# Changing an antibody Fv against the small subunit of exodeoxyribonuclease 7

The target, exodeoxyribonuclease 7 small subunit from Bacillota: MEYESFEKALEELKNIVETFENNKELTLDDLLDNYEKGMKAYVYCMKKLDDTQKKIKIIDENMPL

The starting antibody Fv: VH: QVQLVQSGAEVKKPGASVKVSCKASGYTFTRYIMNWVRQATGQGLEWMGGMLPGYDYAGYAQKFQGRVTMTTNTAISTAYMELSSLRSEDTAVYYCVRDVPFFFLLALKNVSEPWGQGTLVTVSS VL: QSVLTQPPSASGTPGQRVTISCSGSSSNIGSDTVSWYQQLPGTAPKLLIYSNNKRASGVPDRFSGSKSGTSASLAIGGLQSEDEADYYCAAHLGFRFGARVFGGGTRLTVL

Predicted structure:
């Protein structure tokens, strides 16, 4: 699944963390489903940050990240 | 039981490359992050980069960008770290480390972070 | 020159409580979680504490961690001779892989 934005992918990661925090006895299917969704969102966020960091570094080396 | 078994010690000359392997067992290789950390003699620990084996995606610390390549062969559950243009200051013990993606930590009842036994790479002229 | 500052050495006698400090900044300890590692001579580091104050599997409860502001602390109660080791703090840098910076290490001697 392709995300609309970095913020949407990050929101999904937050929701997944809250799900694990609030429910310690998820079924195996729920656990695996959340892991898969989390990993997809995680990879999207990391790639987006890498792409943004490379772009910002070329334009302005002083911009924090 | 989770195990990370690394390739043996290597002696290299400046300018050469080294490729260290890390064979994983006892867990689903593609579900965890594989990191590489080194420790120079008498010095602290230094994160070099990480790899997502199931997604063929790696990220490197700025210090090593351009000199390090991290790859995997998922068919044999093995991670590799290759460091090129070696210098004497690259003499260190290199460790592979299995890490849990941060979003999954709270799903785990018992958290551990297995480290390989370490691979000494000596760079001398 | 480590990013996180630890005292280079610490000592105690059996049964005492020892603390090891770790000083960082708003960009590392102040923004993310701290882990602690024990390294016995000739071995790989072993995770003791993750997420500031949570013990890793198999770690005795006499080991505890805490974080306040831009500093962290590892406490070892009921000190034993086998606790003689090097101890490292680490601060995670966001969620990118296992990215982290380490302290320079503290050599703990049990007298």
């Amino acid at each position: 699944m392709e995300y609309e934005s970095f913020e949407k992918a990050l929101e999904e990661l937050k929701n997944i963390v809250e799900t694990f925090e609030n429910n310690k006895e998820l079924t195996l299917d729920d656990l695996l489903d959340n892991y898969e969704k989390g990993m997809k969102a995680y990879v999207y966020c990391m790639k987006k940050l890498d792409d943004t960091q490379k772009k910002i570094k070329i334009i302005d080396e002083n911009m924090p990240l | 039981q989770v195990q990370l078994v690394q390739s043996g010690a290597e002696v290299k000359k400046p300018g050469a490359s080294v490729k260290v392997s890390c064979k994983a067992s006892g867990y689903t290789f593609t579900r965890y992050i594989m990191n590489w950390v080194r420790q120079a003699t008498g010095q602290g620990l230094e994160w070099m980069g990480g790899m997502l084996p199931g997604y063929d995606y790696a990220g490197y610390a700025q210090k090593f960008q351009g000199r390090v390549t991290m790859t995997t062969n998922t068919a044999i559950s093995t991670a590799y770290m290759e460091l090129s243009s070696l210098r004497s200051e690259d003499t260190a013990v290199y460790y592979c480390v299995r890490d849990v993606p941060f979003f999954f930590l709270l799903a785990l009842k018992n958290v551990s972070e297995p480290w390989g036994q370490g691979t000494l790479v000596t760079v001398s002229s | 020159q480590s990013v996180l500052t630890q005292p280079p050495s610490a000592s105690g006698t059996p049964g005492q409580r020892v603390t090891i400090s770790c000083s960082g900044s708003s960009s590392n300890i102040g923004s993310d979680t701290v882990s602690w590692y024990q390294q016995l001579p000739g071995t790989a580091p072993k995770l003791l504490i993750y997420s500031n104050n949570k013990r890793a599997s198999g770690v005795p409860d006499r080991f505890s961690g805490s974080k306040s502001g831009t500093s962290a602390s590892l406490a070892i109660g009921g000190l034993q001779s086998e606790d003689e080791a090097d101890y490292y703090c680490a601060a995670h840098l966001g969620f990118r892989f296992g990215a982290r910076v380490f302290g320079g290490g503290t050599r703990l001697t049990v007298l």

The site was helical and largely hydrophobic. The antibody's CDR-H3 loop covered target Leu13, Phe20 and Tyr35, while CDR-H2 and CDR-L3 met around target Tyr42, Met46 and Asp50.

Antibody residues are marked HC (heavy chain) or LC (light chain) and numbered sequentially along each chain; unmarked residues belong to the target. All structures and effects of changes were inferred by computation, not measured. Each trial was compared with the parent sequence, the best design up to that point, which only an improvement could replace.

## Trial 1: HC Tyr32Phe, HC Leu52Ala, HC Phe102Leu, LC Phe97Trp

This variant was predicted to be a poorer binder. HC Ala52 in CDR-H2 lost the leucine's packing against Tyr42 and Met46, and HC Leu102 in CDR-H3 let go of Leu13 and Tyr42. LC Trp97 in CDR-L3 kept a backbone hydrogen bond to Tyr42 but left Met46. HC position 32 only grazed Tyr35 either way. Thinner hydrophobic coverage probably explained the decline.

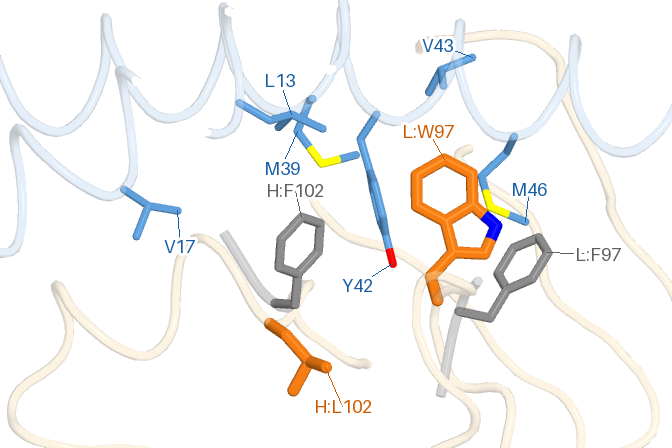
LC Phe97Trp and HC Phe102Leu near Leu13, Tyr42 and Met46, with old side chains gray, new ones orange and target residues blue. Dashes in these pictures mark polar contacts in a single prediction; some don't hold up in repeat predictions, and the text doesn't count them.

## Trial 2: HC Tyr55Asp, HC Ala107Leu, LC Arg96Phe

With these changes in place, predicted binding was far weaker, and no reliable pose emerged. In the parent sequence, HC Tyr55 had covered Met39 and Val43, HC Ala107 had touched Phe20, and LC Arg96 had formed a salt bridge with Asp50. Aspartate plausibly suited that nonpolar patch poorly, and phenylalanine could not pair with a charge.

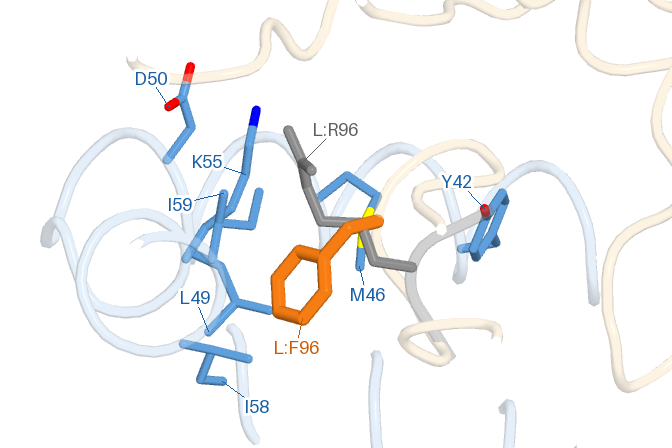
LC Arg96Phe near Met46, Leu49 and Asp50.

## Trial 3: HC Ile33Val, HC Phe102Ser, HC Phe104Tyr

These substitutions greatly reduced predicted affinity and left the binding mode uncertain. HC Ile33 in CDR-H1 and HC Phe102 had both rested on Tyr42, so shrinking them may have uncovered its ring. HC Tyr104 added a hydroxyl, potentially costly to bury, where phenylalanine had met Phe20, Leu31 and Tyr35.

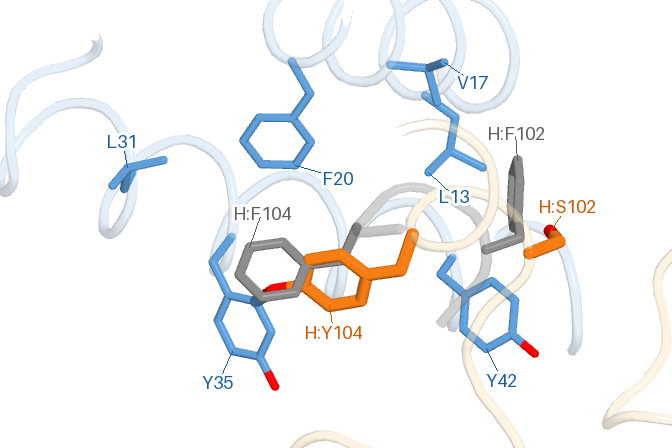
HC Phe104Tyr and HC Phe102Ser near Leu13, Phe20, Tyr35 and Tyr42.

## Trial 4: HC Tyr55Arg, HC Leu106Asp, LC Arg96His

Predicted binding was diminished here, and the complex could not be modelled with confidence. HC Leu106 had lain against Phe20 and Glu21, where aspartate risked repulsion from the glutamate. HC Arg55 brought charge to the Met39 patch, and the shorter, mostly neutral LC His96 was unlikely to preserve the Asp50 salt bridge.

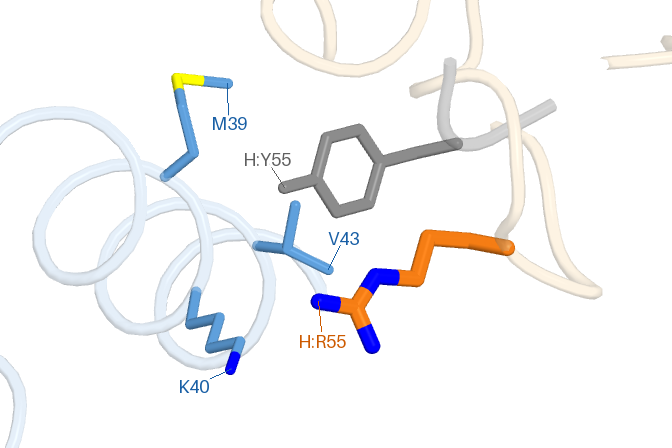
HC Tyr55Arg near Met39, Lys40 and Val43.

## Trial 5: HC Tyr57His, HC Phe102Leu, HC Leu106Met

Modelling suggested that the binder lost affinity, and its pose shifted. HC His57 kept the tyrosine's hydrogen bond to Asp50 but lost both its packing and its hydrogen bond with Met46. HC Leu102 only brushed Tyr42. HC Met106 gained Val17, and HC Arg31 formed a salt bridge with Glu36, apparently too little to compensate.

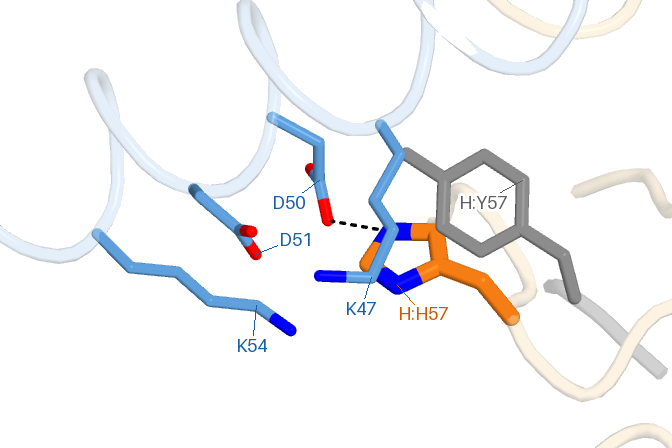
HC Tyr57His near Lys47 and Asp50, with the old binder laid onto the new pose.

## Trial 6: HC Phe102Met, HC Leu106Ile, LC Phe95Val

This variant was predicted to be a severely compromised binder, with no dependable pose. LC Phe95 had nestled among Leu10, Tyr42, Cys45, Met46 and Leu49, a span too wide for valine. HC Met102 gave up a ring beside Leu13, and HC Ile106 changed the branching beside Phe20. All three stayed hydrophobic, suggesting that shape also mattered.

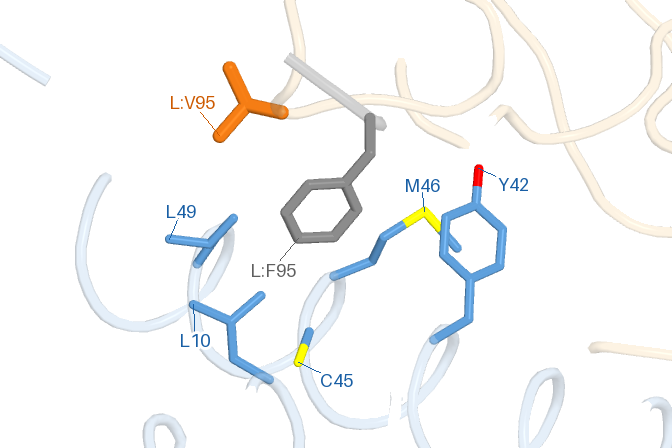
LC Phe95Val near Leu10, Tyr42 and Leu49, with the variant laid onto the earlier design's pose.

## Trial 7: HC Phe103Ile, HC Leu106Thr, LC Phe95Arg

With these three in place, expected binding was much weaker and the antibody's placement was unresolved. HC Phe103 had lain over Gly38, between Leu13, Tyr35, Met39 and Tyr42. Glycine leaves room on a helix for a flat ring, which isoleucine may have filled poorly. HC Thr106 and LC Arg95 also put polar groups at hydrophobic contacts.

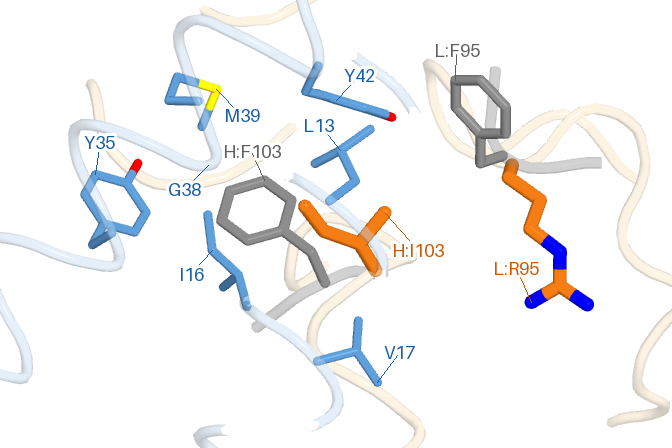
HC Phe103Ile and LC Phe95Arg near Leu13, Gly38 and Tyr42, with the variant laid onto the earlier design's pose.

## Trial 8: LC Phe95Leu, LC Arg96Ser, LC Phe97Pro

These substitutions sharply reduced predicted affinity, leaving no trustworthy pose. Together they removed two rings that had covered Met46 and the charge that had paired with Asp50. Proline, which restricts the backbone and lacks an amide hydrogen, may also have disturbed LC position 97's hydrogen bond to Tyr42.

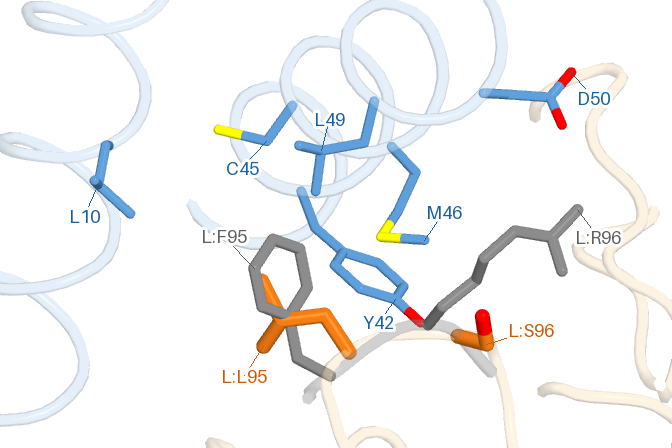
LC Phe95Leu and LC Arg96Ser near Tyr42, Met46 and Asp50.

## Trial 9: HC Leu52Met, LC Phe95Leu, LC Arg96Tyr

Predicted binding was essentially unaffected, so the parent sequence stayed. HC Met52 kept Tyr42 but lost Met46. LC Leu95 retained Met46 and the backbone hydrogen bond to Tyr42, giving up its other packing. LC Tyr96 lay against Asp50 and hydrogen-bonded to it, suggesting that a neutral donor could stand in for the salt bridge. LC Phe95Leu was evidently tolerable in this company.

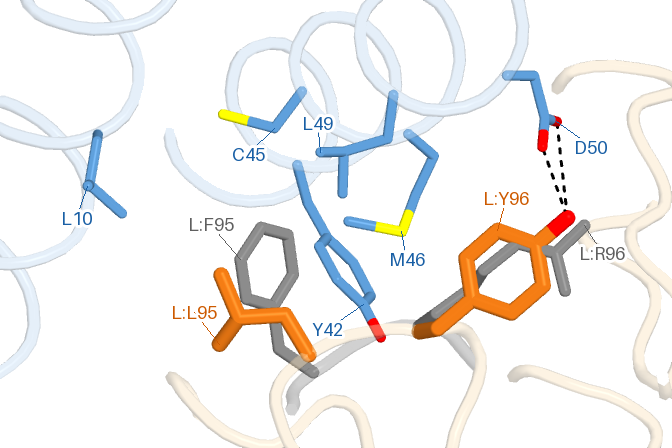
LC Phe95Leu and LC Arg96Tyr near Tyr42, Met46 and Asp50.

## Trial 10: HC Phe102Trp, HC Leu106Phe, LC Phe97Leu

Modelling suggested that the binder gained affinity, and this variant became the parent sequence. HC Trp102 packed against Leu13 and Val17, where phenylalanine had met Leu13 and Tyr42. HC Phe106 kept Phe20 and Glu21, adding Val17 and a backbone hydrogen bond to Lys24. LC Leu97 held Met46 but lost the bond to Tyr42. Larger rings converging on Val17 offered a plausible explanation, though no change was tested alone.

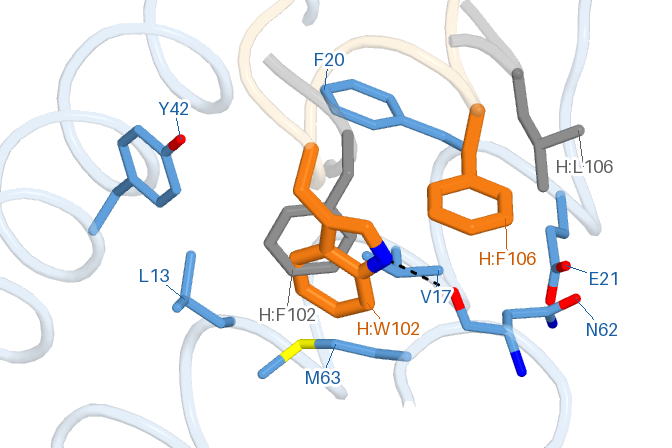
HC Leu106Phe and HC Phe102Trp near Leu13, Val17, Phe20 and Glu21.

## Trial 11: LC Gly94Phe, LC Phe95Tyr, LC Arg96Pro

This variant was predicted to be an improved binder and was carried forward. LC Gly94 had hardly met the target, whereas LC Phe94 settled among Leu10, Leu13, Tyr42, Cys45, Met46 and Leu49, much of it the ground of the original LC Phe95. LC Tyr95 moved to Met46, Leu49, Asp50 and Gln53, hydrogen-bonding to Asp50. LC Pro96 gave up the salt bridge and only skimmed Met46. The loop appeared to benefit from having one ring in the hydrophobic pocket and another at its polar rim.

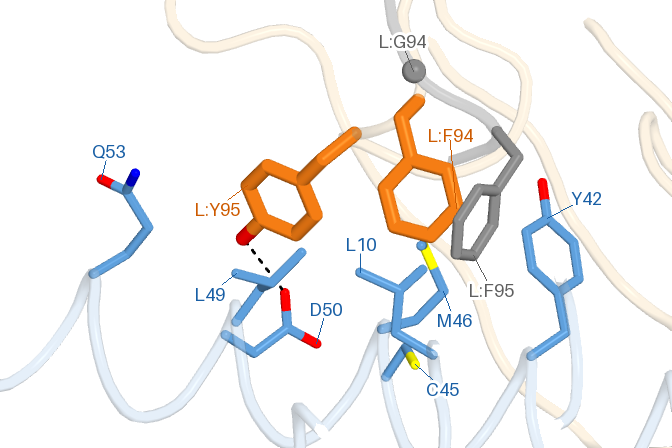
LC Phe95Tyr and LC Gly94Phe near Leu10, Tyr42, Leu49 and Asp50, with the old binder laid onto the new pose.

## Trial 12: HC Trp102Glu, HC Phe104Lys, HC Ala107Ile

With these changes in place, predicted binding was far weaker. HC Glu102 abandoned the tryptophan's contacts with Leu13, Val17 and Tyr42. HC Lys104 kept Tyr35 but lost Phe20 and Leu31, while HC Ile107 still touched Phe20. The two charges were probably poor matches for this nonpolar face.

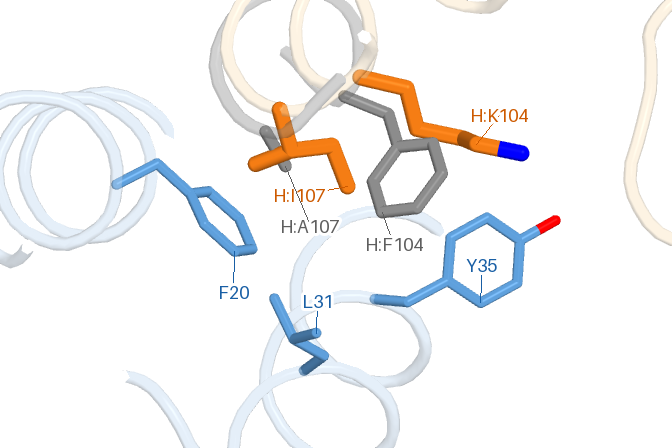
HC Phe104Lys and HC Ala107Ile near Phe20, Leu31 and Tyr35.

## Trial 13: HC Tyr32Asn, HC Trp102Thr, HC Phe103Pro, LC Gly98Asn

These substitutions greatly lowered predicted affinity. HC Thr102 made no lasting contact, HC Pro103 vacated the space over Gly38, and HC Phe104 and HC Ala107 slipped off Phe20. HC Asn32 merely grazed Tyr35. LC Asn98 gained a backbone hydrogen bond to Tyr42, apparently small recompense for two lost rings.

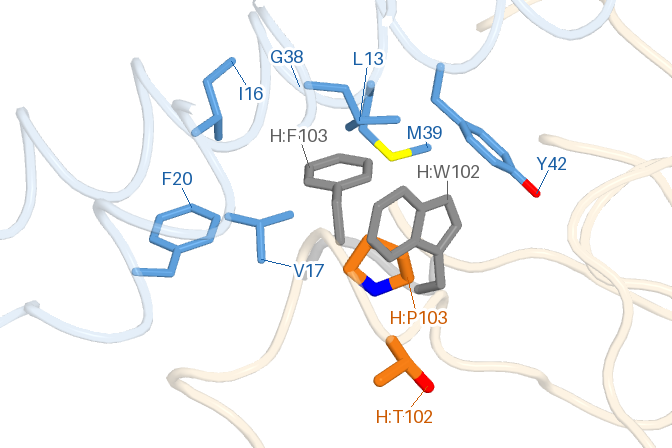
HC Phe103Pro and HC Trp102Thr near Leu13, Val17, Gly38 and Tyr42.

## Trial 14: HC Ala107Met, LC Tyr95Leu, LC Pro96Tyr

Expected binding was greatly diminished here, and the pose moved. LC Leu95 traded the tyrosine's rim contacts for a backbone hydrogen bond to Tyr42. LC Tyr96 took over Met46, Leu49 and Asp50 and reached Lys55 and Ile59, while HC Met107 added Leu31. These contacts did not readily explain so large a loss.

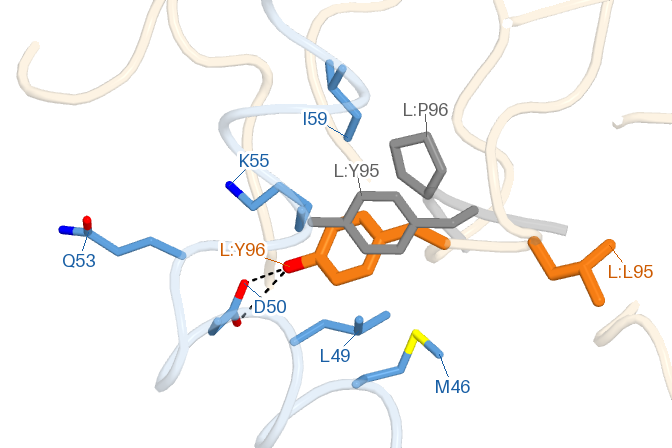
LC Tyr95Leu and LC Pro96Tyr near Met46, Leu49 and Asp50.

## Trial 15: HC Tyr55Phe, HC Trp102Arg, LC Leu97Phe

Modelling suggested that the binder lost much of its affinity. HC Phe55 kept Met39 and Val43 and added Lys40, and LC Phe97 preserved the packing against Tyr42 and Met46. HC Arg102, however, lost all the tryptophan's steady contacts, making it the likeliest cause. HC Phe106 also left Phe20.

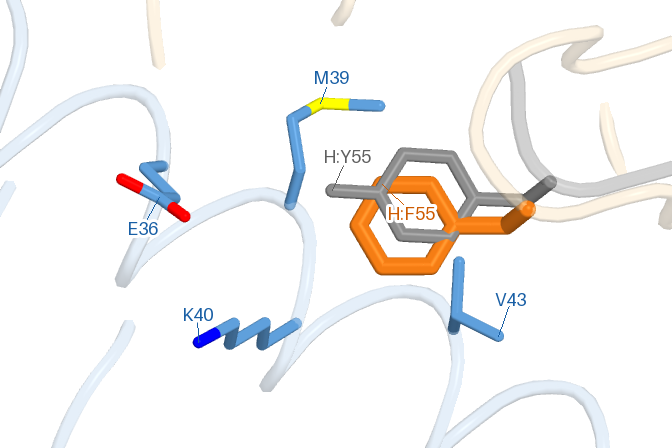
HC Tyr55Phe near Met39, Lys40 and Val43.

## Trial 16: HC Leu52Ile, HC Gly54Ala, HC Asp99Thr, HC Phe104Met

This variant was predicted to be a better binder and became the parent sequence. HC Ile52 still touched Met39, and HC Met104 kept Phe20 and Tyr35 while losing Leu31. HC positions 54 and 99 had no steady target contact before or after. Nearby, HC Pro101 gained Tyr35 and Tyr42, and HC Tyr55 gained Lys40. The loops may have settled differently, but the contacts did not single out a cause.

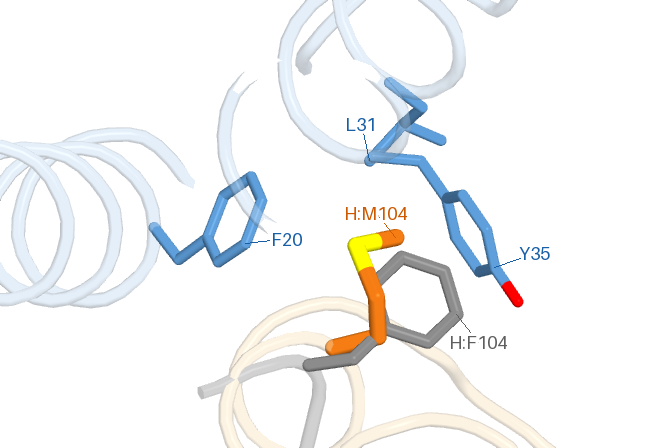
HC Phe104Met near Phe20, Leu31 and Tyr35.

## Trial 17: HC Phe103Trp, HC Ala107Lys, LC Leu97Ser

With these three in place, predicted binding was far weaker, although the contacts gave little reason. HC Trp103 and LC Ser97 kept their predecessors' partners, and HC Lys107 added Leu26 and hydrogen bonds to the backbone of Asn23 and Lys24. Crowding over Gly38, or polar groups beside Phe20 and Met46, might have been responsible.

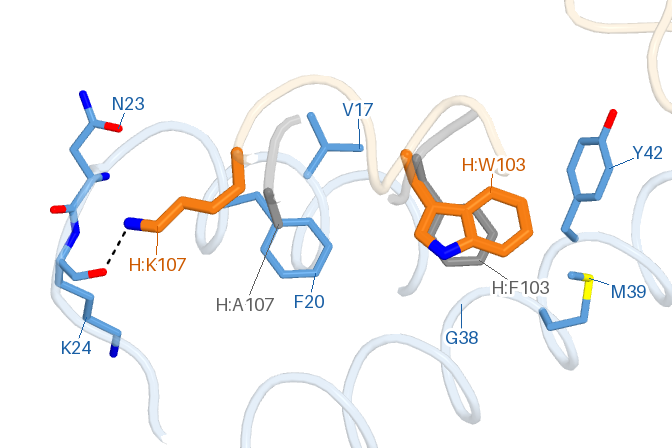
HC Phe103Trp and HC Ala107Lys near Phe20, Lys24, Gly38 and Tyr42.

## Trial 18: HC Ile52Leu, HC Trp102Tyr, LC Tyr95Ile

These substitutions sharply reduced predicted affinity. HC Leu52 kept Met39, but HC Tyr102 lost Leu13 and Val17 and only brushed Tyr42. LC Ile95 lost Gln53 and, lacking a hydroxyl, the hydrogen bond to Asp50. HC Tyr57 also lost its bond to Asp50, and LC Phe94 left Leu10 and Leu13, suggesting a widespread loosening.

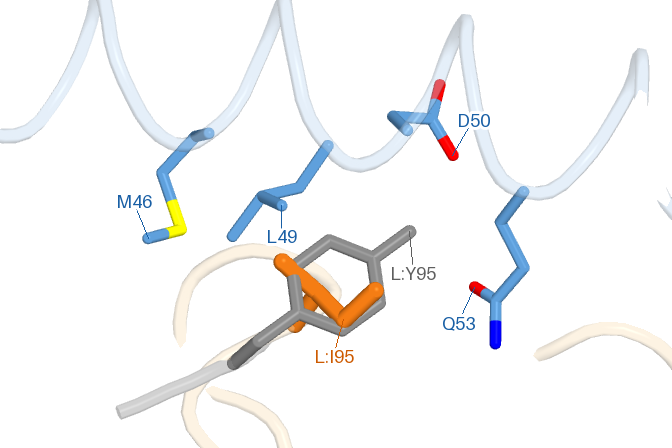
LC Tyr95Ile near Leu49, Asp50 and Gln53.

## The resulting design

The best design came from trial 16 and included the changes from trials 10 and 11. It was predicted to bind far better than the starting antibody, with a confidently modelled interface.

Its sequence: VH: QVQLVQSGAEVKKPGASVKVSCKASGYTFTRYIMNWVRQATGQGLEWMGGMIPAYDYAGYAQKFQGRVTMTTNTAISTAYMELSSLRSEDTAVYYCVRTVPWFMLFALKNVSEPWGQGTLVTVSS VL: QSVLTQPPSASGTPGQRVTISCSGSSSNIGSDTVSWYQQLPGTAPKLLIYSNNKRASGVPDRFSGSKSGTSASLAIGGLQSEDEADYYCAAHLFYPLGARVFGGGTRLTVL

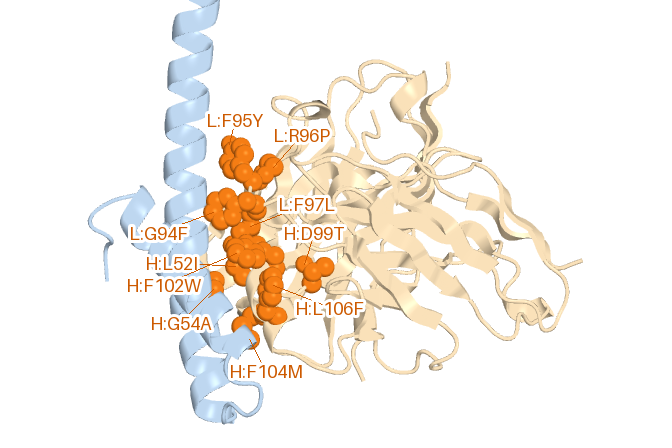
The whole final complex, with the target pale blue, the binder pale orange and side chains that differ from the start as orange spheres.

## What this target wants from a binder

The predictions favored broad hydrophobic coverage, although grouped changes left each position's share uncertain. CDR-H3 did best with tryptophan at HC 102 over Leu13 and Val17, phenylalanine at HC 103 over Gly38, and phenylalanine at HC 106 against Val17 and Phe20. Methionine or phenylalanine suited HC 104, and every variant that enlarged HC Ala107 fared much worse.

In CDR-L3, the models favored phenylalanine at LC 94 in the pocket between Leu10, Tyr42 and Leu49, with LC Leu97 against Tyr42 and Met46. Tyrosines at LC 95 and HC 57 combined packing with hydrogen bonds to Asp50, and no salt bridge was needed there. HC Ile52 and HC Tyr55 covered Met39.

The predictions argued against charged or small polar side chains on the hydrophobic face, smaller residues at HC 102, replacing HC Phe103, and leaving Asp50 without a hydrogen-bond partner.